# Side-chain preferences of a nanobody against a mycobacterial C40 family peptidase

On this C40 family peptidase from Mycobacterium, the nanobody covers one face of a helix, the loop that follows it, and neighbouring strands and loops. The surface mixes aliphatic side chains with exposed backbone and a few charges.

Target sequence: MPPGRGGQAVQAALSKLGRPYVWGAKGPSAFDCSGLTGWAWRQAGVQLGPDTYTQVNQGVAVPPGEVRAGDLIFPKASYDGRGPGHVMLAISSTQVVHAPQTGDVVRIAPMPPGFIARRPVAT

Starting nanobody: EVKLVESGGGLVQPGGSLRLSCAASGFTVSTYYMAWYRQTPGKQRDLVADIRPDGEIAYGDSVKGRFTISRDNTKNTVYLQMNSLKPEDTAVYYCTAVDLRVANFENVKMSWGQGTQVTVSS

The predicted pose of the binder on its target:
Amino acid sequence: MPPGRGGQAVQAALSKLGRPYVWGAKGPSAFDCSGLTGWAWRQAGVQLGPDTYTQVNQGVAVPPGEVRAGDLIFPKASYDGRGPGHVMLAISSTQVVHAPQTGDVVRIAPMPPGFIARRPVAT
Amino acid sequence: EVKLVESGGGLVQPGGSLRLSCAASGFTVSTYYMAWYRQTPGKQRDLVADIRPDGEIAYGDSVKGRFTISRDNTKNTVYLQMNSLKPEDTAVYYCTAVDLRVANFENVKMSWGQGTQVTVSS
């Protein structure tokens, strides 16, 4: 059975482990945080908005205990007066993949302790 | 059980060379994402080099042209050849492995060795 769309997005993002963070980049060779999530979901046939402030409003809300592969994770610690400044892609209930910041690379990290989660849906 | 053992670190003068080894057991290195990261005190681990199952390789900008990652499938070992070493290469070097072929994403994790110290000073 092929993976669901969320699993496809995760496989795509993991295929980019180690690739550089570049502000404004949207793949395939470099990414910023929302560029990685956007690129990954596009491989699964779903278009996301261009930044965290748009992506946080897409799809359906996900309770923290129901997070699964492909869900968008917006750390509460990244929120500013406009909304979240960062986005990650859930691999599982305990881990994310993301492009963190300038000078860094796409990497796996623990699920942050506080977050808002959204599940993209096909349109 | 995934196990990674780094070796080959030590003290070396600027301009010198070292070869690090990462001996793996519990999996086949050619089927995993394999990488070297390094860490200085107070900082997170930074990518040095990686190699994918299909043989694609990437390097961190500060080591490109000086370091070479390779793997030897018969010894189930990944290497980091470090040439033209500089004081800023001083760090603990860690080998990591990730199985990217998983059907169950709960099993995705970065497995880490214990690290080997590299010190570059005159």

Numbering is sequential along each chain and follows no antibody scheme. All structures and binding effects here are computed, so experiments might show something different. Each step applies one or more swaps to the running best, initially the starting nanobody; swapped residues always belong to the binder.

## 1. Y33R and A58K

Y33 in CDR1 rests against target L17, while A58 in CDR2 only grazes target R19. With Y33R and A58K, the design ranks far worse and has no reliable pose. Both swaps put positive charge near target R19, so repulsion may compound the loss of aromatic packing.

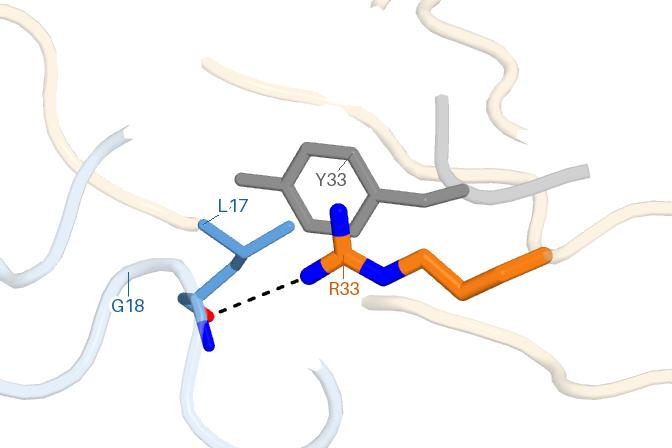
Y33R beside target L17 and G18, with the old side chain gray, the new one orange and target residues blue. Here and below, any dashes link polar atoms that lie close in one sampled model; some don't hold up in repeat predictions, and the text doesn't count them.

## 2. Y33H and D50P

Y33H changes the ring lying on target L17, and D50P removes a CDR2 salt bridge to target R19. The pair is predicted to be severely damaging. No convincing placement remains. Histidine offers less nonpolar surface, and proline both removes a charge and constrains the backbone, so either could be responsible.

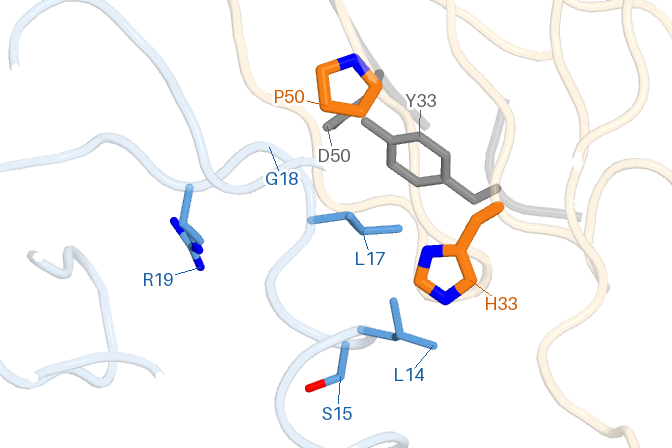
D50P and Y33H with target L14, S15, L17, G18 and R19.

## 3. E106Y

In CDR3, E106 lies against target S92 and hydrogen-bonds to target S93, including its backbone. E106Y is expected to reduce affinity sharply. The variant cannot be positioned with confidence, perhaps because a bulky ring fits poorly against this small polar turn.

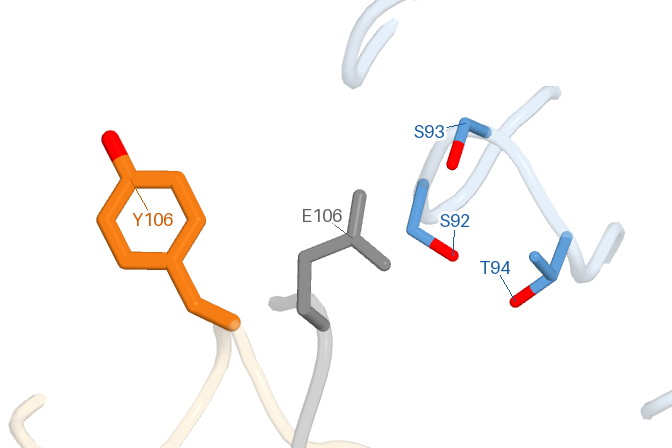
E106Y overlaid on the earlier pose, near target S92, S93 and T94.

## 4. Y33D and V108K

Y33D replaces the partner of target L17. V108K replaces a CDR3 valine that contacts target L14 and I91 and makes a backbone hydrogen bond to target Q95. Together they are expected to hurt greatly, and no dependable pose emerges. Both bring charges to hydrophobic surfaces, where shedding water is probably costly.

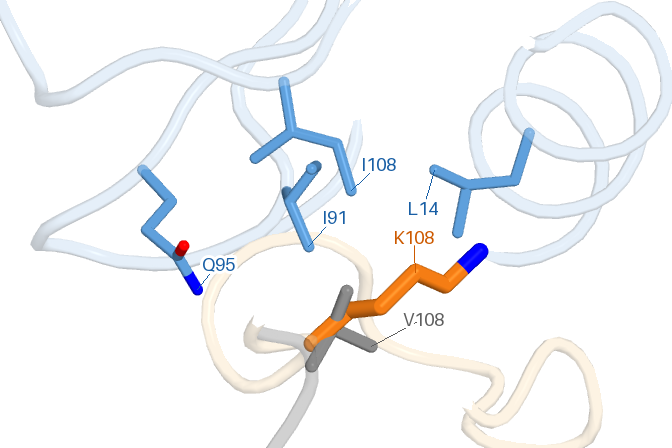
V108K overlaid on the earlier pose, among target L14, I91, Q95 and I108.

## 5. R101N

R101N removes the charge of a CDR3 residue that has no lasting contact with the target. The variant ranks better and becomes the running best. N101 has no steady partner either, so direct contacts do not explain the gain; an effect on loop shape or overall charge is possible.

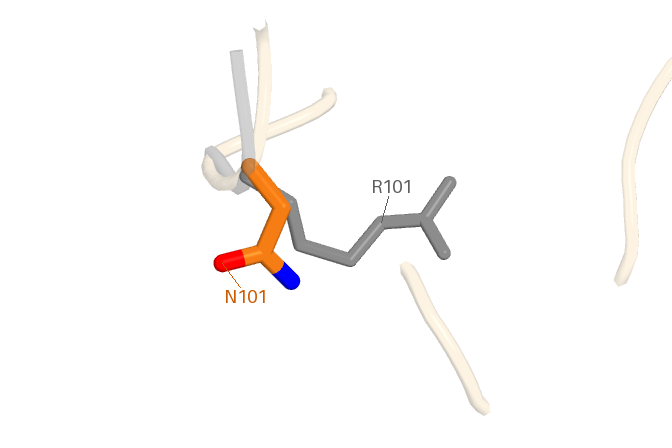
R101N, with no target residue near enough to be drawn.

## 6. D50Y and F105S

D50 pairs with target R19, and F105 in CDR3 covers a patch formed by target G7, V10, Q11, A69 and I91. Under D50Y and F105S, the modelled interface deteriorates badly, leaving no trustworthy pose. Giving up a salt bridge and a broad nonpolar contact at once is a likely cause, though their shares are unknown.

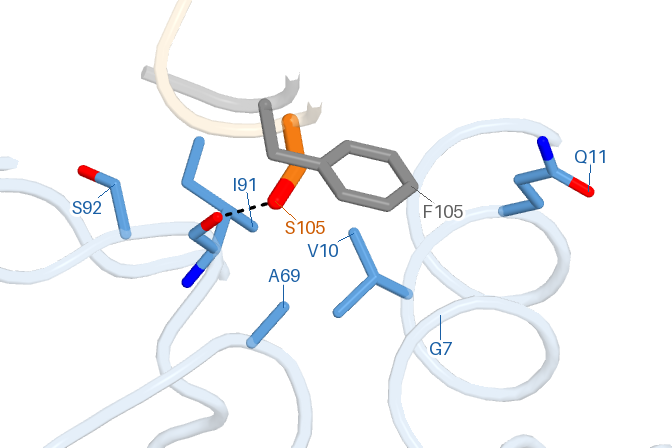
F105S with target G7, V10, Q11, A69, I91 and S92.

## 7. F105W

F105W enlarges the ring that sits between the target helix and target A69 and I91. This swap is expected to hurt. Tryptophan keeps the phenylalanine's partners and also reaches target L14, but binder V108 loses its own contact with that leucine. The larger ring may gain ground by crowding its neighbour.

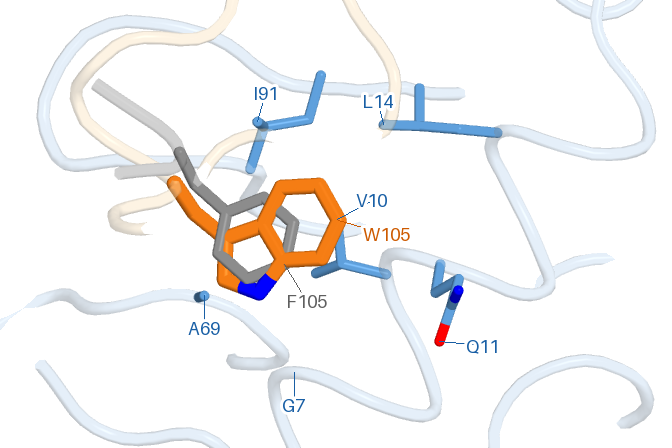
F105W among target G7, V10, Q11, L14, A69 and I91.

## 8. Y33V

Y33V exchanges the aromatic contact with target L17 for a short, branched side chain. The design ranks far worse, with no well-defined pose. Because the swap is made alone, it implicates position 33 directly: hydrophobicity seems insufficient without tyrosine's reach or flat face.

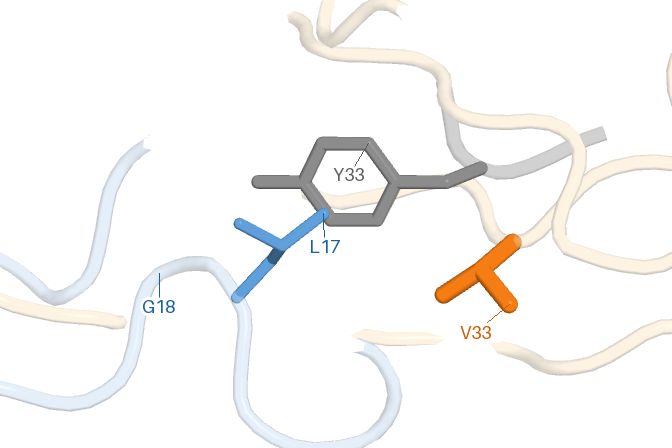
Y33V next to target L17 and G18.

## 9. R52L and F105P

R52 in CDR2 hydrogen-bonds to the backbone of target S15 and L17, but sits near the like charge of target R19. R52L is combined with F105P, which removes the ring from the patch around target V10. The pair is predicted to be tolerated, ranking about level, and the running best stays.

L52 only brushes target S15 and R19, and P105 scarcely reaches target I91 and S92. Relief of charge repulsion may offset the lost contacts. In this combination, at least, the ring at 105 is dispensable.

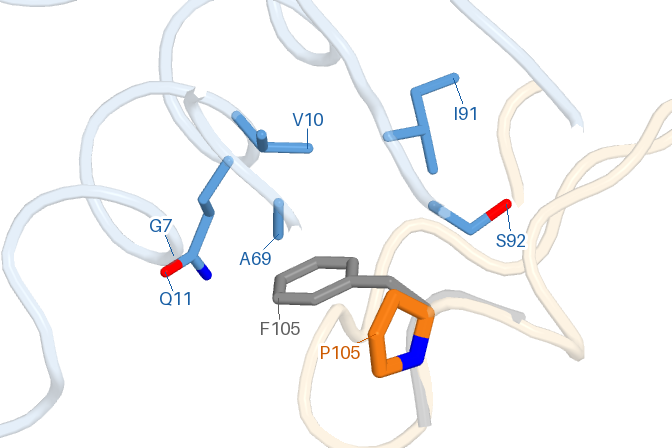
F105P with target G7, V10, Q11, A69, I91 and S92.

## 10. V108P

V108 meets target L14 and I91 through its side chain and target Q95 through its backbone. V108P is predicted to be highly damaging, and the binder finds no settled position. Proline lacks an amide hydrogen and restricts backbone angles, so it may distort this stretch of CDR3 beside the target strand.

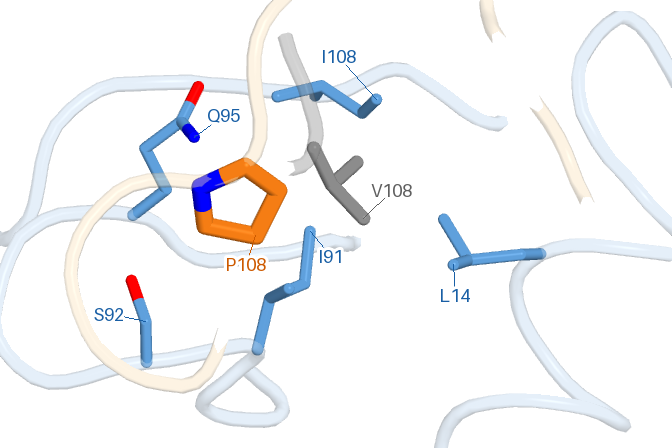
V108P overlaid on the earlier pose, near target L14, I91, Q95 and I108.

## 11. L100I and V102T

Within CDR3, L100 touches target L14, whereas V102 has no steady partner. With L100I and V102T the modelled interface improves, and both swaps join R101N in the running best.

I100 keeps the contact with target L14, and T102 gains a backbone hydrogen bond to target Q11, although binder V108 loses its bond to target Q95. The gain could come from the new bond, from isoleucine's shape, or from both.

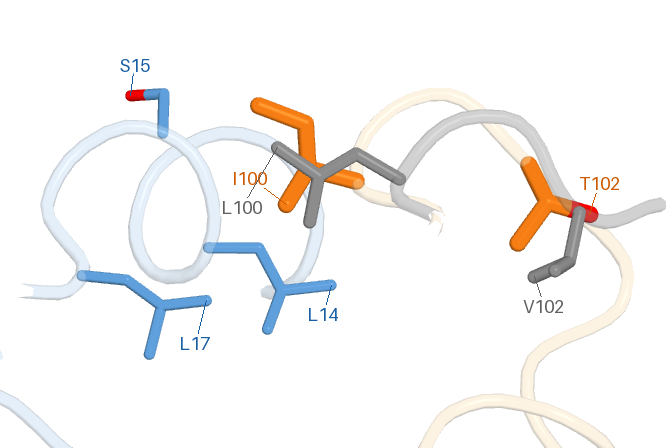
L100I and V102T with target L14, S15 and L17.

## 12. Y33S and F105M

Y33S and F105M remove the rings lying on target L17 and on the patch around target V10, respectively. A large reduction in affinity is expected. The nanobody adopts a different pose, with S33 skimming target L17 and G18 and M105 resting on target I108. Shortening residue 33 could be enough to explain this, as step 8 suggests.

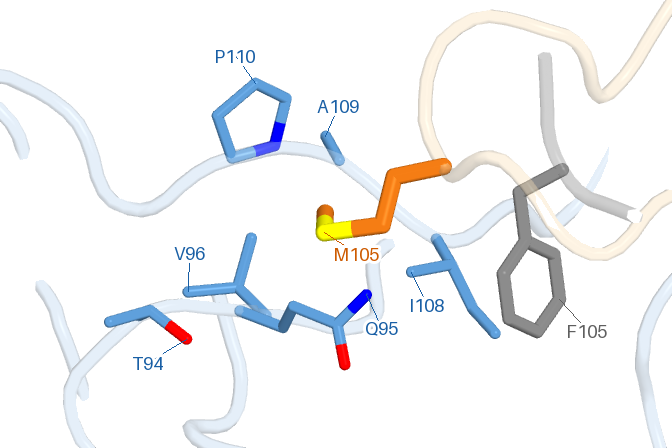
F105M with the old binder overlaid on the new pose, near target Q95, V96, I108 and P110.

## 13. D50S and T102V

D50S removes the carboxylate paired with target R19, while T102V restores valine where threonine bonds to target Q11. The result ranks far worse.

S50 hardly reaches target G18, and V102 has no stable contact. Binder Q44, L47 and R52 lose interactions with target D104, G18 and S15, respectively, although binder E106 regains a hydrogen bond to target S93. The salt bridge may help seat this whole side of the binder, but its loss is not tested alone.

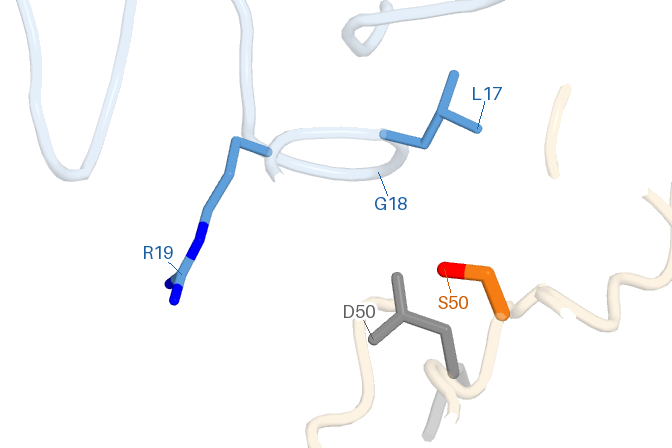
D50S beside target L17, G18 and R19.

## 14. D50Q and E106N

D50Q and E106N turn acids into amides. D50 bridges to target R19, while E106 in the running best only grazes target S92 and S93. The modelled interface deteriorates severely.

The pose shifts, leaving both amides with glancing contacts. Binder D46 gains a salt bridge to target R107, but binder L47 and V98 come away from target G18 and L17. A neutral amide probably cannot stand in for the charge at 50, though E106N may contribute.

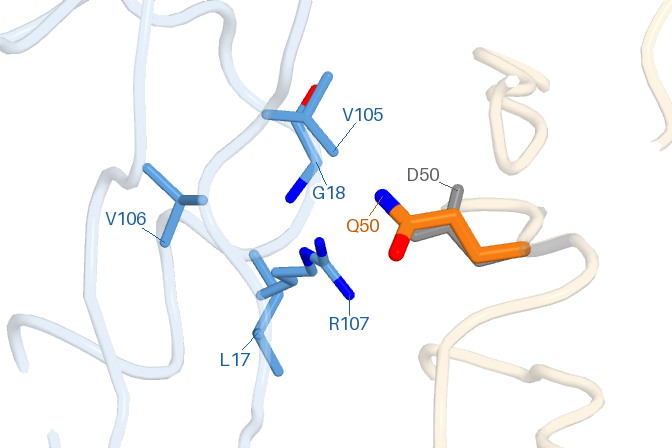
D50Q with the old binder overlaid on the new pose, near target L17, G18, V106 and R107.

## 15. Y33L and F105D

Y33L makes the partner of target L17 aliphatic, and F105D puts an acid in place of the ring near target V10 and I91. The combination is expected to hurt badly and yields no credible pose. Leucine may share valine's shortcomings at 33, and aspartate is poorly matched to a largely nonpolar patch.

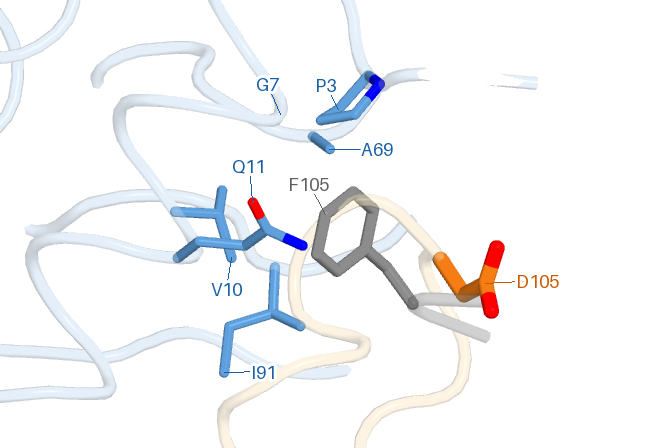
F105D overlaid on the earlier pose, among target P3, G7, V10, Q11, A69 and I91.

## 16. R52Y and V108F

R52 bonds to the backbone of target S15 and L17, and V108 lies against target L14 and I91. R52Y with V108F leaves predicted affinity about unchanged, so neither is carried forward.

Y52 bonds to the backbone of target S15, K16 and L17. F108 adds packing against target Q95 and I108 and restores the backbone bond to Q95. These extra contacts do not explain the level outcome; accommodating larger rings may carry a cost.

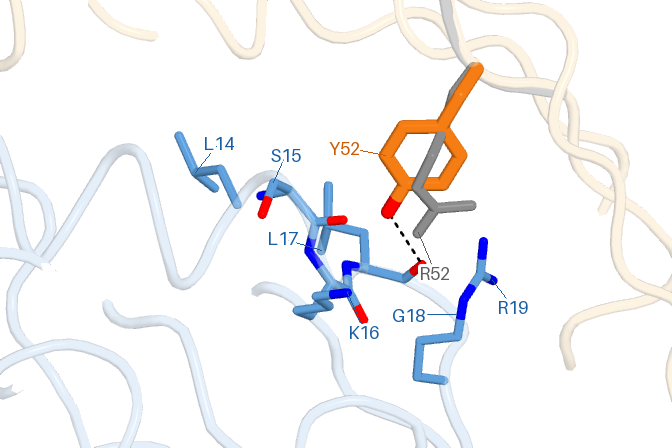
R52Y along the target segment from L14 to R19.

## 17. R52H and K109E

R52H replaces the arginine that bonds to target backbone close to the positive charge of target R19. K109E reverses the charge of a CDR3 residue in marginal contact with target I108. The pair is predicted to be advantageous and enters the running best.

H52 nestles against target S15 and L17, keeps the bond to the L17 backbone and hydrogen-bonds to target R19. A mostly neutral histidine plausibly turns a repulsive neighbour into a partner. E109 has no steady contact, yet could help through overall charge. Binder V108 meanwhile loses touch with target L14.

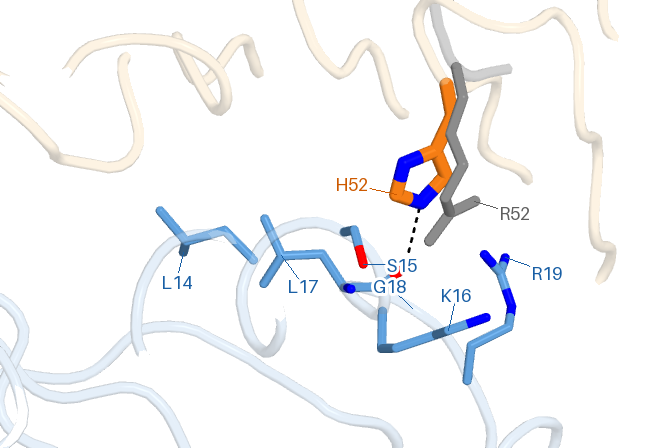
R52H along the target segment from L14 to R19.

## 18. I100F and E106D

I100 contacts target L14, and E106 sits at the fringe of target S92 and S93. I100F with E106D is expected to reduce affinity, and the running best is retained. F100 touches target L14 and S15, while D106 just reaches target S92. The ring may be too bulky beside the helix, or the shorter acid less well placed.

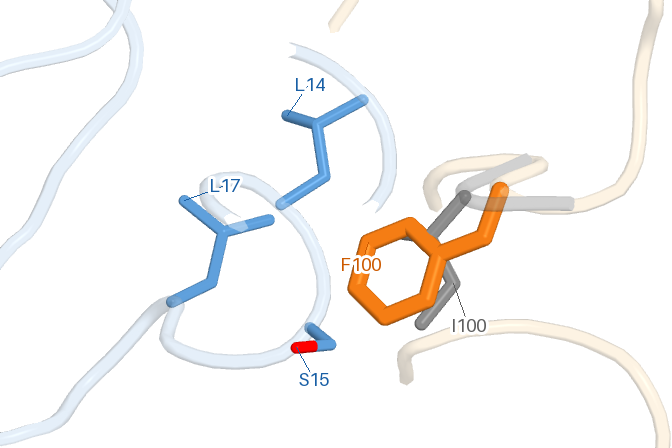
I100F beside target L14, S15 and L17.

## The best design and what the target favors

The overall best comes from step 17 and carries R52H, L100I, R101N, V102T and K109E. It ranks far better than the start, and its interface is predicted with confidence.

Final nanobody: EVKLVESGGGLVQPGGSLRLSCAASGFTVSTYYMAWYRQTPGKQRDLVADIHPDGEIAYGDSVKGRFTISRDNTKNTVYLQMNSLKPEDTAVYYCTAVDINTANFENVEMSWGQGTQVTVSS

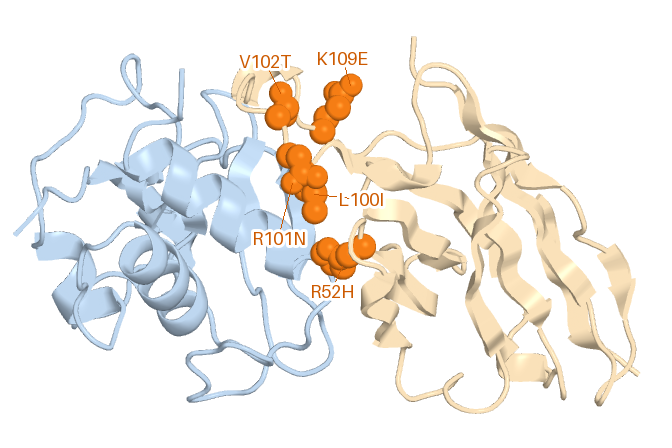
The final complex, with the target pale blue, the binder pale orange and side chains that differ from the start as orange spheres.

Around target L17 to R19, the predictions favor a binder with tyrosine at 33, aspartate at 50 and a neutral hydrogen-bonding residue such as histidine at 52. Every variant lacking Y33 or D50 ranks far worse, although of these positions only 33 is changed alone. Framework residues Q44, R45 and L47 extend the interface to target D104, R107 and V105, but their preferences are untested.

Along the target helix and strands, the predictions favor moderately sized hydrophobic residues in CDR3: I100 on target L14, F105 on the patch around target V10, and V108 on target I91. Binder V98 and M110 cover target I108, and T102 adds a backbone bond to target Q11. Asparagine is preferred to arginine at binder position 101, and glutamate remains the best-supported choice at 106.

The predictions argue against tryptophan at 105, tyrosine at 106 and proline at 108. Less directly, they also disfavor charges on the nonpolar patches and positive side chains near target R19. Fit and compatible charge appear to matter more on this surface than added bulk, even when a larger side chain makes more contacts.